# Nanobody edits against a fibronectin type-III domain of usherin

## The starting design and how it sits

The target is a fibronectin type-III domain of human usherin, a protein best known for its link to Usher syndrome. The binder is a nanobody of 123 residues. Every structure and every effect on binding described here was computed with a model, and nothing was measured at the bench.

Target sequence: EVSPPDLWAVSATQMNVCWSPPTVQNGKITKYLVRYDNKESLAGQGLCLLVSHLQPYSQYNFSLVACTNGGCTASVSKSAWTMEALPE

Starting nanobody: QVQLQESGGGLVQPGGSLRLSCAASGDSISNYAMGWYRQAPGHQRELVAVKRVSGPEFYTESVKGRFTISRDNARKMVYLQMNSLKPEDTAVYYCNARDPSRYGANPGEYQYWGQGTQVTVSS

Predicted structure:
Amino acid sequence: EVSPPDLWAVSATQMNVCWSPPTVQNGKITKYLVRYDNKESLAGQGLCLLVSHLQPYSQYNFSLVACTNGGCTASVSKSAWTMEALPE
Amino acid sequence: QVQLQESGGGLVQPGGSLRLSCAASGDSISNYAMGWYRQAPGHQRELVAVKRVSGPEFYTESVKGRFTISRDNARKMVYLQMNSLKPEDTAVYYCNARDPSRYGANPGEYQYWGQGTQVTVSS
């Protein structure tokens, strides 16, 4: 089972997404992906990803995908809000 | 419930140092992720540094190598050591606490802010 990522709003438009390797990997991790808004972003073999171009003061749901050569497993989603921006 | 109070801000010359402190009251902070944000006039508030319950610390790129976040759970204190200060670091600095297991459903829940402390870097 893959744990959901840790989320931290960096600004009104950016989210820092970090995780730990799965405790039970059943193989060698070949990549991580971060899913949000029906998109996937490749994180490679890293443990964090900065997700940019988000909307201010909006809730986003993220899940982590961890892959071996045997396949991929997704975590449950976790949500966080981006920060407010200055009014225009 | 956690209440946060920052201190240690002030006026400093470029190249100088300051240490910001954040005193927490209420709940223990040992299970909270702690962070520092800053906001300059006319700019949105931005994250500076995070000290997680576990896992890696975060620093925004413009402060890496110059700022250090630390915490003392027994004393309920969080610190931001700021070295090699630049005029661009001028801002109000806010302490933030977040319960990482509960935060996310509503922006005002399980996240707490201090009142801020002013840091001014100028000649």

Numbering runs sequentially along each chain, so the nanobody positions do not follow an antibody numbering scheme.

The modelled nanobody sat across two stretches of target strand. One held D6, L7, W8 and A9, with N16 and C18 close by; the other ran from K78 to W81. The target's W8 was the hub of the first patch. A33 in CDR1, the framework residues Y37 and L47, V50 in CDR2 and R98 in CDR3 all packed against it. L47 also paired backbone to backbone with the target's V10.

Two arginines framed this patch. R52 in CDR2 formed a salt bridge with D6, hydrogen-bonded to N16 and packed on C18. R98 used its side chain to hydrogen-bond the backbone of L7. F58, also in CDR2, lay on V10 and N16. Further along CDR3, the backbones of P100, G104 and A105 hydrogen-bonded to residues of the second stretch and to nearby Q59, while P107 packed on Y57 and W81.

Each mutant below was built on the incumbent, the best design up to that point, and compared with it.

## F58W + N96S + R98K

This mutant changed one CDR2 residue and two CDR3 residues of the starting design. It ranked better and became the incumbent. W58 kept the contacts of F58, packing on the target's V10 and N16 with a larger aromatic surface. K98 kept the hydrogen bond to the backbone of L7 and the packing on W8, and it added a salt bridge with D6. S96, like N96 before it, made only slight contact with W8. Elsewhere, Y103 gained packing on K78 and A105 lost its backbone hydrogen bond to W81. The new charge pairing with D6 may have contributed, but the three edits came together and the gain cannot be assigned to any one of them.

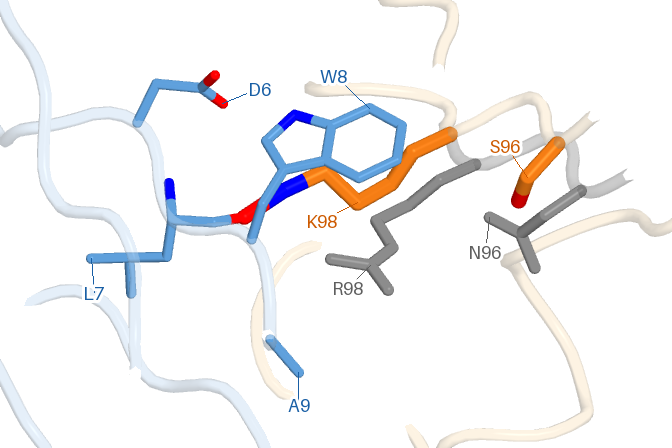
Close-up of R98K and N96S near target residues D6, L7, W8 and A9, with the old side chains in gray, the new ones in orange and the target's residues in blue. Dashes in these pictures mark polar contacts in a single prediction; the description keeps to bonds found in a majority of the models.

## K98S

Here the CDR3 lysine of the incumbent was replaced by serine. The mutant came out far behind in the prediction, and the incumbent stayed. K98 had paired with the acidic D6, hydrogen-bonded to the backbone of L7 and packed on W8. The model could not place S98 with any confidence, so no contacts can be credited to it. Serine is short and uncharged, and the likeliest reason for the drop is that it could replace neither the lysine's charge nor its reach.

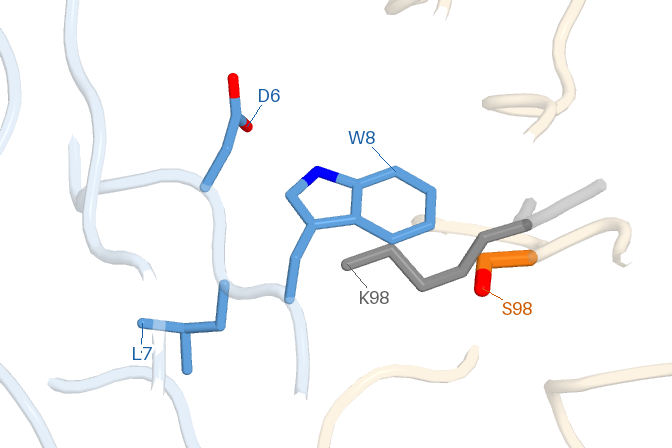
Close-up of K98S near target residues D6, L7 and W8.

## S54V + K98Q + G104D

This mutant combined an edit in CDR2 with two in CDR3. It ranked far worse than the incumbent and was not carried forward. V54 gained packing on the target's S20 and a backbone hydrogen bond to it, where S54 had made only slight contact. Q98 still packed on W8 but lost both the salt bridge with D6 and the hydrogen bond to L7. D104 gave up the backbone hydrogen bond that G104 had made to Q59, and R52 lost its hydrogen bond to N16. Losing the positive charge opposite D6 probably mattered, though this mutant alone cannot separate the three edits.

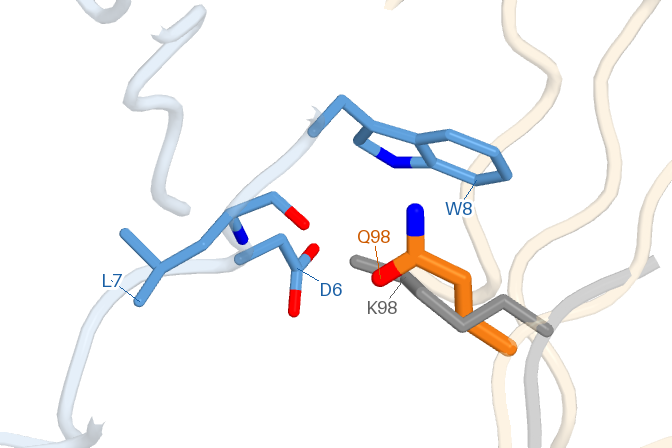
Close-up of K98Q near target residues D6, L7 and W8.

## S54H

The CDR2 serine at position 54 was changed to histidine. The mutant ranked about level with the incumbent, which therefore stayed. Both S54 and H54 made only slight contact with S20 of the target. Two small gains appeared elsewhere: P56 packed on L47, and A105 regained a backbone hydrogen bond to W81. Neither moved the ranking. The even result fits a position where the side chain was doing little to begin with.

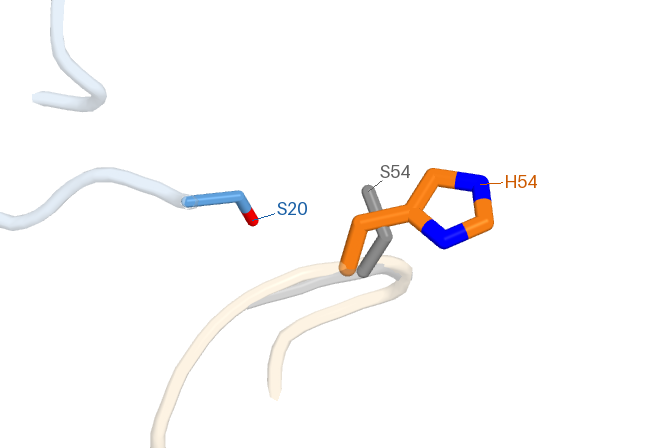
Close-up of S54H near target residue S20.

## G104E

In this mutant the CDR3 glycine at position 104 became glutamate. It came out ahead in the prediction and replaced the incumbent. G104 had offered only a backbone hydrogen bond to Q59. E104 kept that bond and added another from its backbone to S79, while its side chain packed on A80 and hydrogen-bonded to the backbone of W81. S54, P56 and A105 also gained contacts with S20, L47 and W81 respectively, and Y103 lost its packing on K78. The probable reason for the gain is simple: glycine has no side chain, and glutamate supplied one that could both pack and hydrogen-bond.

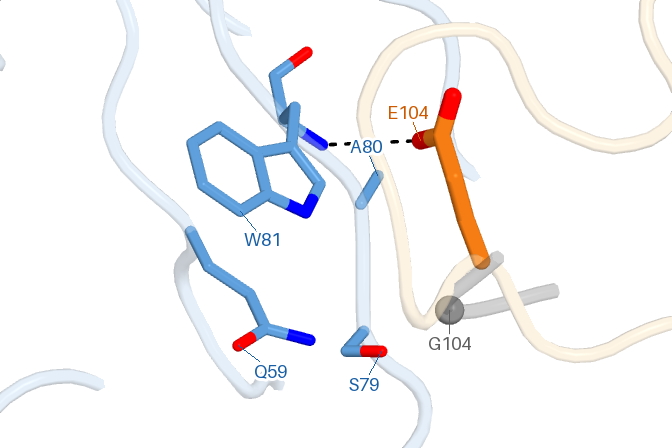
Close-up of G104E near target residues Q59, S79, A80 and W81.

## K98Q

This mutant carried the glutamine edit at position 98 by itself, now with E104 in place. It was predicted to impair binding badly, and the incumbent held. Q98 kept the hydrogen bond to the backbone of L7 and the packing on W8, and even gained a hydrogen bond to W8. Other contacts weakened: R52 no longer packed on D6, and both P100 and E104 lost backbone hydrogen bonds, to K78 and Q59. Because Q98 matched the lysine's local contacts, the missing positive charge near the acidic D6 is the more likely cause, even though the model showed no direct salt bridge from K98 in this incumbent.

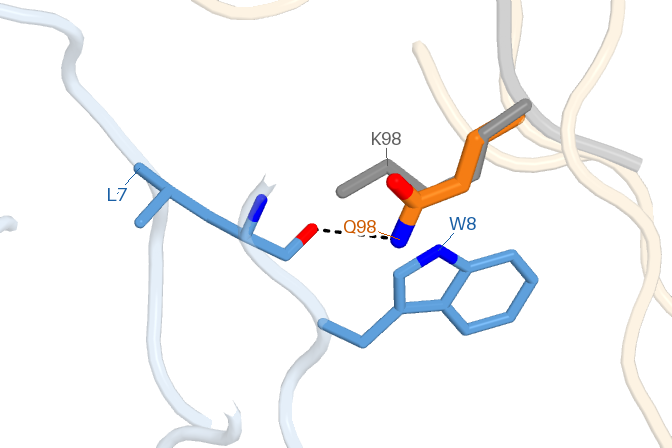
Close-up of K98Q near target residues L7 and W8.

## Q111S

Position 111, near the end of CDR3, was changed from glutamine to serine. The mutant ranked worse, so the incumbent was kept. Q111 had made only a light contact with the target's W8, and S111 made no lasting contact at all. Y103 picked up packing on K78, while S54 lost its hydrogen bond to S20. Serine's shorter side chain probably left W8 less well covered, but the changes are small and explain the result only in part.

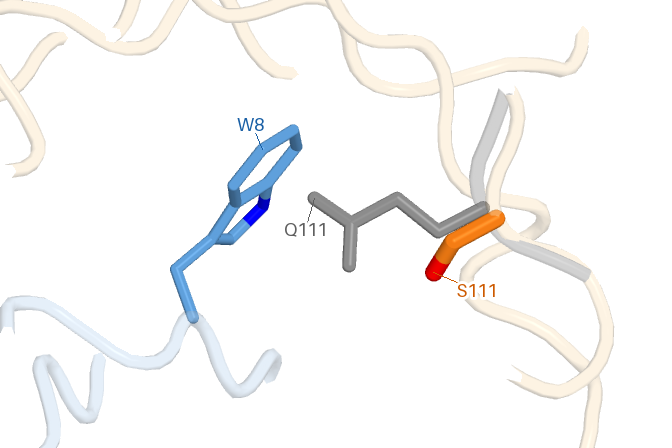
Close-up of Q111S near target residue W8.

## R52S

The CDR2 arginine at position 52 was replaced by serine. The mutant fell far behind the incumbent in the prediction and was dropped. R52 had formed a salt bridge with D6, hydrogen-bonded to N16 and packed on both D6 and C18. S52 kept only faint contact with D6 and C18. W58 gained a hydrogen bond to N16 and packing on C48, and S54 gained a backbone hydrogen bond to S20, yet these did not make up the difference. The loss of a long, positively charged side chain facing an acidic residue is the natural explanation.

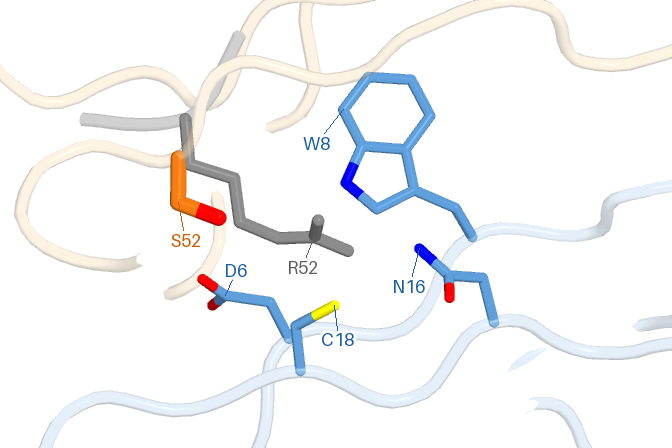
Close-up of R52S near target residues D6, W8, N16 and C18.

## R52Y + P56S + Y103S

This mutant changed two CDR2 residues and one CDR3 residue. It ranked far worse, and the incumbent remained in place. Y52 still packed on D6 and C18 and hydrogen-bonded to N16, but it had no salt bridge with D6. S56 lost all of the packing P56 had made on C18, L47 and C48. S103 exchanged the packing of Y103 on S79 for a side-chain hydrogen bond to that residue's backbone. The backbone hydrogen bonds from G55 to S20 and from A105 to W81 also went. The missing charge at position 52 is a reasonable suspect, since tyrosine kept much else there, but the shares of the three edits remain unknown.

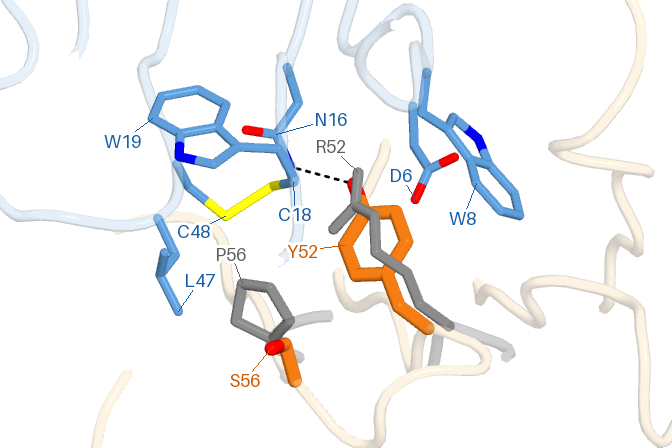
Close-up of R52Y and P56S near target residues D6, W8, N16, C18, W19, L47 and C48.

## A33N

The CDR1 alanine at position 33 was changed to asparagine. The mutant ranked better and became the new incumbent. A33 had only packed on the target's W8. N33 kept that packing and added a hydrogen bond to D6. Asparagine is still fairly small but carries a polar group that alanine lacks, and the added bond to D6 is the probable source of the gain.

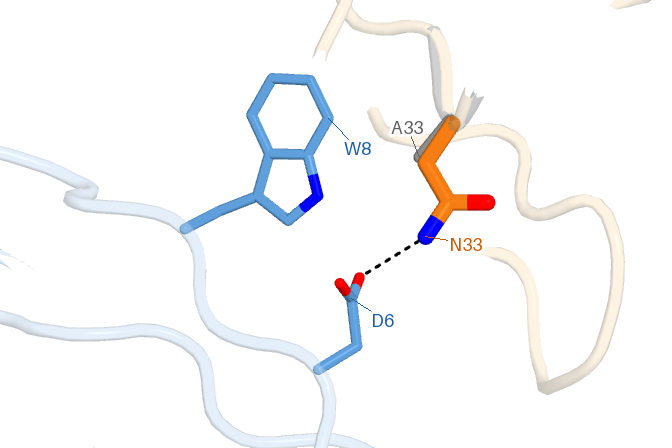
Close-up of A33N near target residues D6 and W8.

## N33Y + M34Y + P107R

This mutant placed two tyrosines in CDR1 and an arginine in CDR3. It came out far behind, and the incumbent was kept. Y33 packed on D6 and W8 but lost the hydrogen bond to D6. Y34 made the same light contact with W8 as M34 had, and R107 packed on Y57 and W81 just as P107 did. W58 gained packing on C18 and C48, while S54 lost its hydrogen bond to S20. These modest changes do not account for so large a drop. Two bulky rings in CDR1 may have been hard to accommodate, but that is a guess, and no single edit can be blamed.

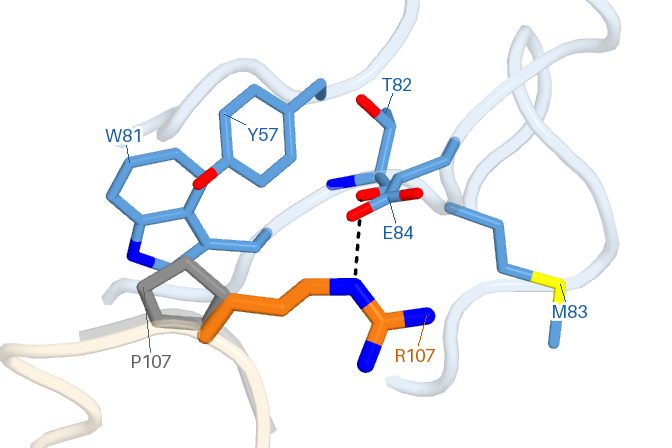
Close-up of P107R near target residues Y57, W81, T82, M83 and E84.

## E104D

Here the CDR3 glutamate at position 104 was shortened to aspartate. The prediction put the mutant level with the incumbent, so nothing was carried forward. D104 kept its backbone hydrogen bonds to Q59 and S79 and its packing on A80. It lost the contacts E104 had made with W81, and A105 lost its backbone hydrogen bond to W81 as well. Aspartate has the same charge and is only slightly shorter, which may be why the swap cost nothing in the ranking.

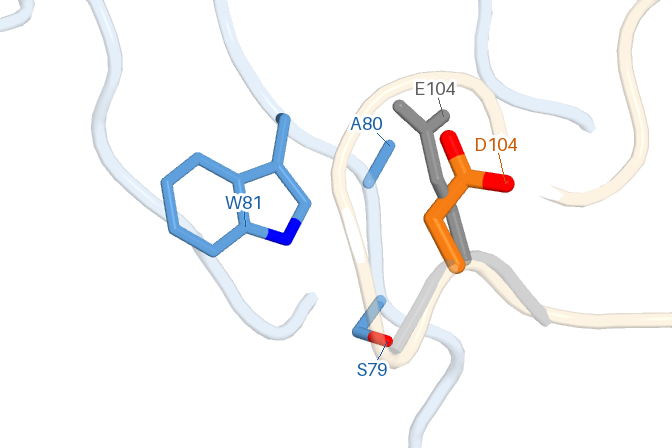
Close-up of E104D near target residues S79, A80 and W81.

## Y103K

The CDR3 tyrosine at position 103 became lysine. The mutant ranked on a par with the incumbent, which stayed. Both Y103 and K103 made only light contact with the target's K78 and S79. With so little resting on this side chain, exchanging an aromatic ring for a charged chain would be expected to matter little.

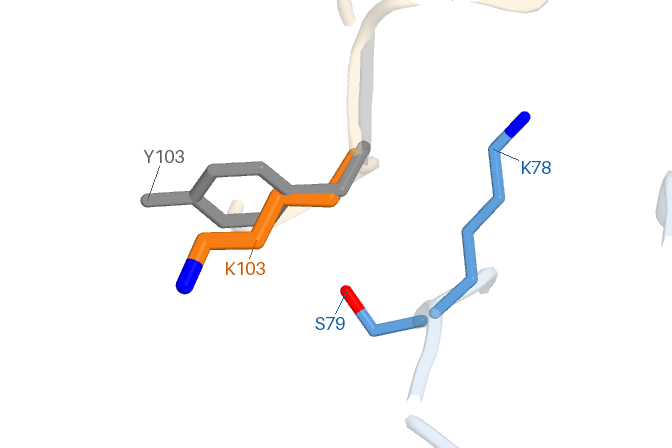
Close-up of Y103K near target residues K78 and S79.

## S54E

Position 54 in CDR2 was changed from serine to glutamate. The mutant was predicted to bind about as well as the incumbent, and the incumbent was retained. S54 had hydrogen-bonded to S20 of the target, whereas E54 only grazed it. That the bond could go without a penalty suggests it contributed little to the predicted binding.

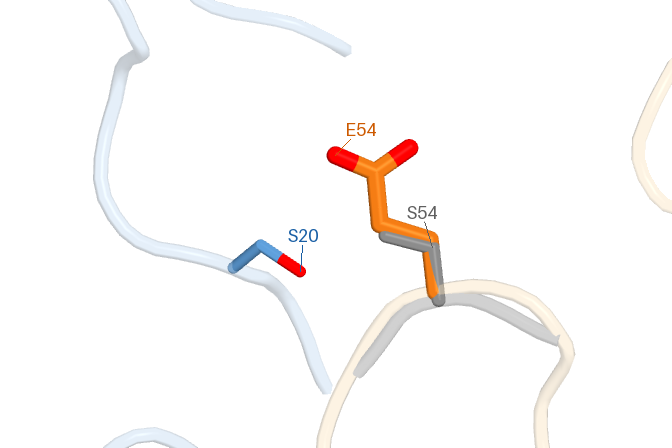
Close-up of S54E near target residue S20.

## R52L + S96Y + P100V

This mutant combined one CDR2 edit with two in CDR3. It was expected to hurt binding severely and was discarded. R52 had supplied the salt bridge with D6, the hydrogen bond to N16 and packing on D6 and C18; P100 had given a backbone hydrogen bond to K78. The model was unsure where any of the three new residues belonged, so their contacts cannot be read. Leucine cannot carry the arginine's charge, which probably accounts for part of the loss, but the effects of Y96 and V100 are not separated from it.

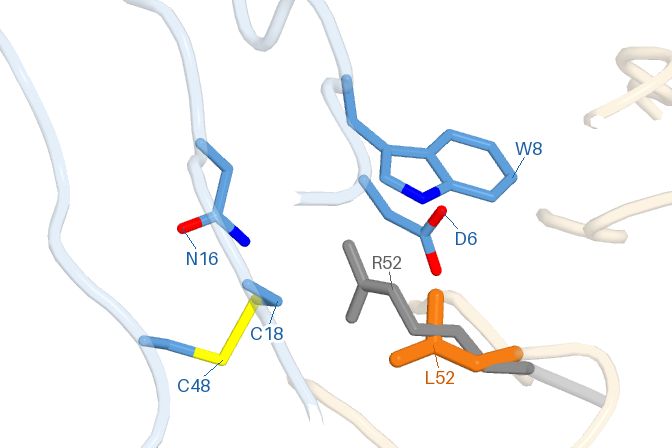
Close-up of R52L near target residues D6, W8, N16, C18 and C48.

## Y103W

The tyrosine at position 103 was replaced by tryptophan. The mutant neither gained nor lost ground in the ranking, and the incumbent stayed. W103 packed on K78, where Y103 had touched K78 and S79 only lightly, but E104 lost its packing on W81. The larger ring found more surface, and the loss next door may have offset it.

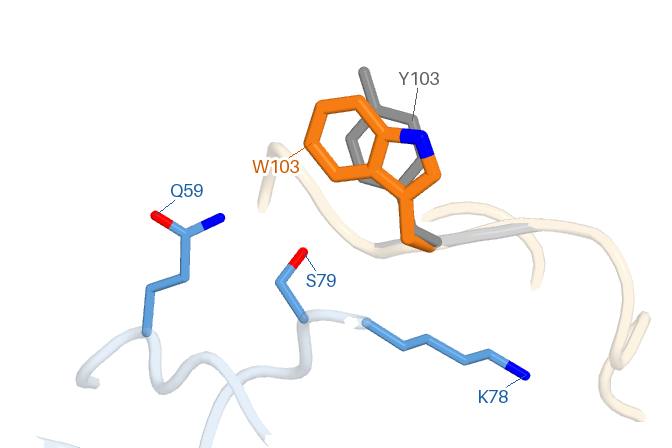
Close-up of Y103W near target residues Q59, K78 and S79.

## W58Q

The CDR2 tryptophan at position 58 was changed to glutamine. The mutant ranked far worse and was not kept. W58 had packed on the target's V10 and N16. Q58 still packed on N16 and reached C18 and C48, but it left V10. Glutamine has no aromatic ring and is more polar, so it was probably a poor substitute against the greasy V10.

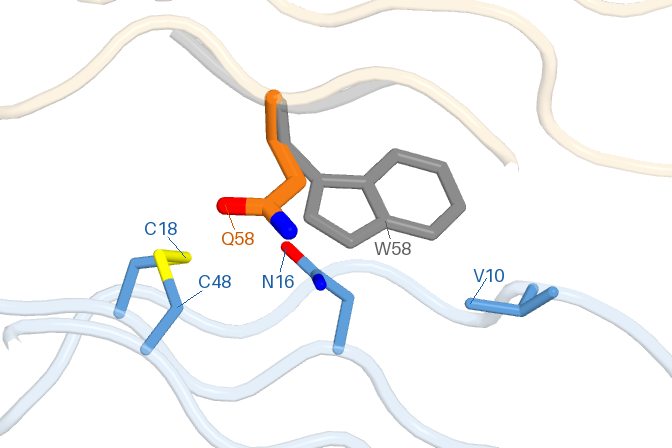
Close-up of W58Q near target residues V10, N16, C18 and C48.

## K98Q, with N33 in place

Glutamine was placed at position 98 once more, this time in the design carrying N33. The mutant ranked worse, and the incumbent stood. Q98 packed on W8 but lost the side-chain hydrogen bond that K98 had made to the backbone of L7. E104 lost its packing on A80 and its backbone hydrogen bonds to Q59 and S79. Y103 gained packing on K78, and Y110 gained a hydrogen bond to the backbone of W81. As before, the loss of positive charge near D6 is the likeliest reason.

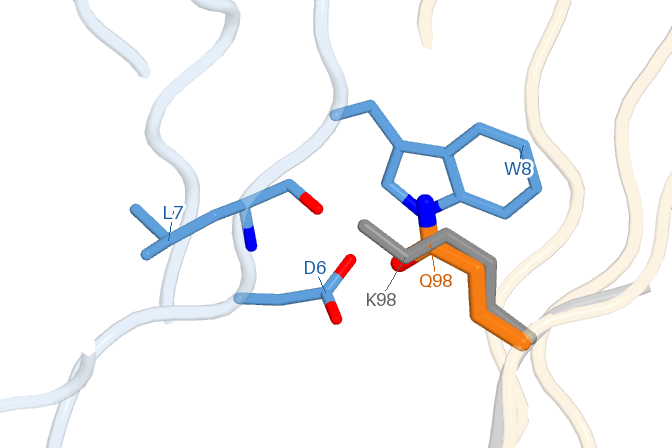
Close-up of K98Q near target residues D6, L7 and W8.

## The best design

The A33N mutant was the best of the series. Relative to the start it carried A33N + F58W + N96S + R98K + G104E, and it ranked far better than the starting design. Its modelled interface was confident throughout.

Best design: QVQLQESGGGLVQPGGSLRLSCAASGDSISNYNMGWYRQAPGHQRELVAVKRVSGPEWYTESVKGRFTISRDNARKMVYLQMNSLKPEDTAVYYCSAKDPSRYEANPGEYQYWGQGTQVTVSS

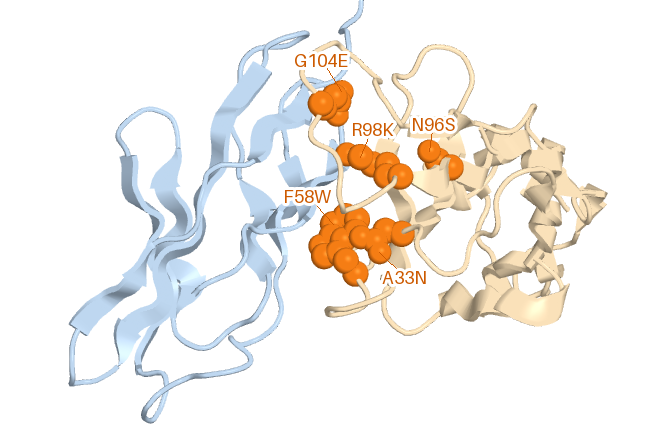
The whole final complex, with the target in pale blue, the binder in pale orange and the side chains that differ from the start shown as orange spheres.

## What this target wants from a binder

The predictions favor positive charge around the target's D6. At position 52, arginine was the best residue tried: serine alone ranked far worse, and tyrosine and leucine each appeared in mutants that did too, though alongside other edits. At position 98, lysine held up against serine and glutamine, whose single edits all fell behind. Arginine was there at the start, but its exchange for lysine came with two other edits, so the two were never compared directly. Neutral side chains are best avoided at both positions.

Position 33 favored a small polar residue that could pack on W8 and hydrogen-bond to D6. Asparagine beat alanine in a direct comparison. Tyrosine appeared only in a losing combination, so it is doubtful rather than excluded.

Position 58 called for a large aromatic side chain against V10 and N16. Tryptophan was far ahead of glutamine, while its advantage over phenylalanine was never isolated. Position 111 favored glutamine over the shorter serine.

Opposite the strand from K78 to W81, position 104 did better with glutamate than with glycine, and aspartate served about as well. The aspartate in an earlier losing mutant came with K98Q, which lost ground by itself too, so it is no case against an acid here.

Positions 54 and 103 were forgiving. Histidine and glutamate at 54, and lysine and tryptophan at 103, left the ranking about where it was. Changes there are better suited to tuning other properties than to seeking stronger predicted binding.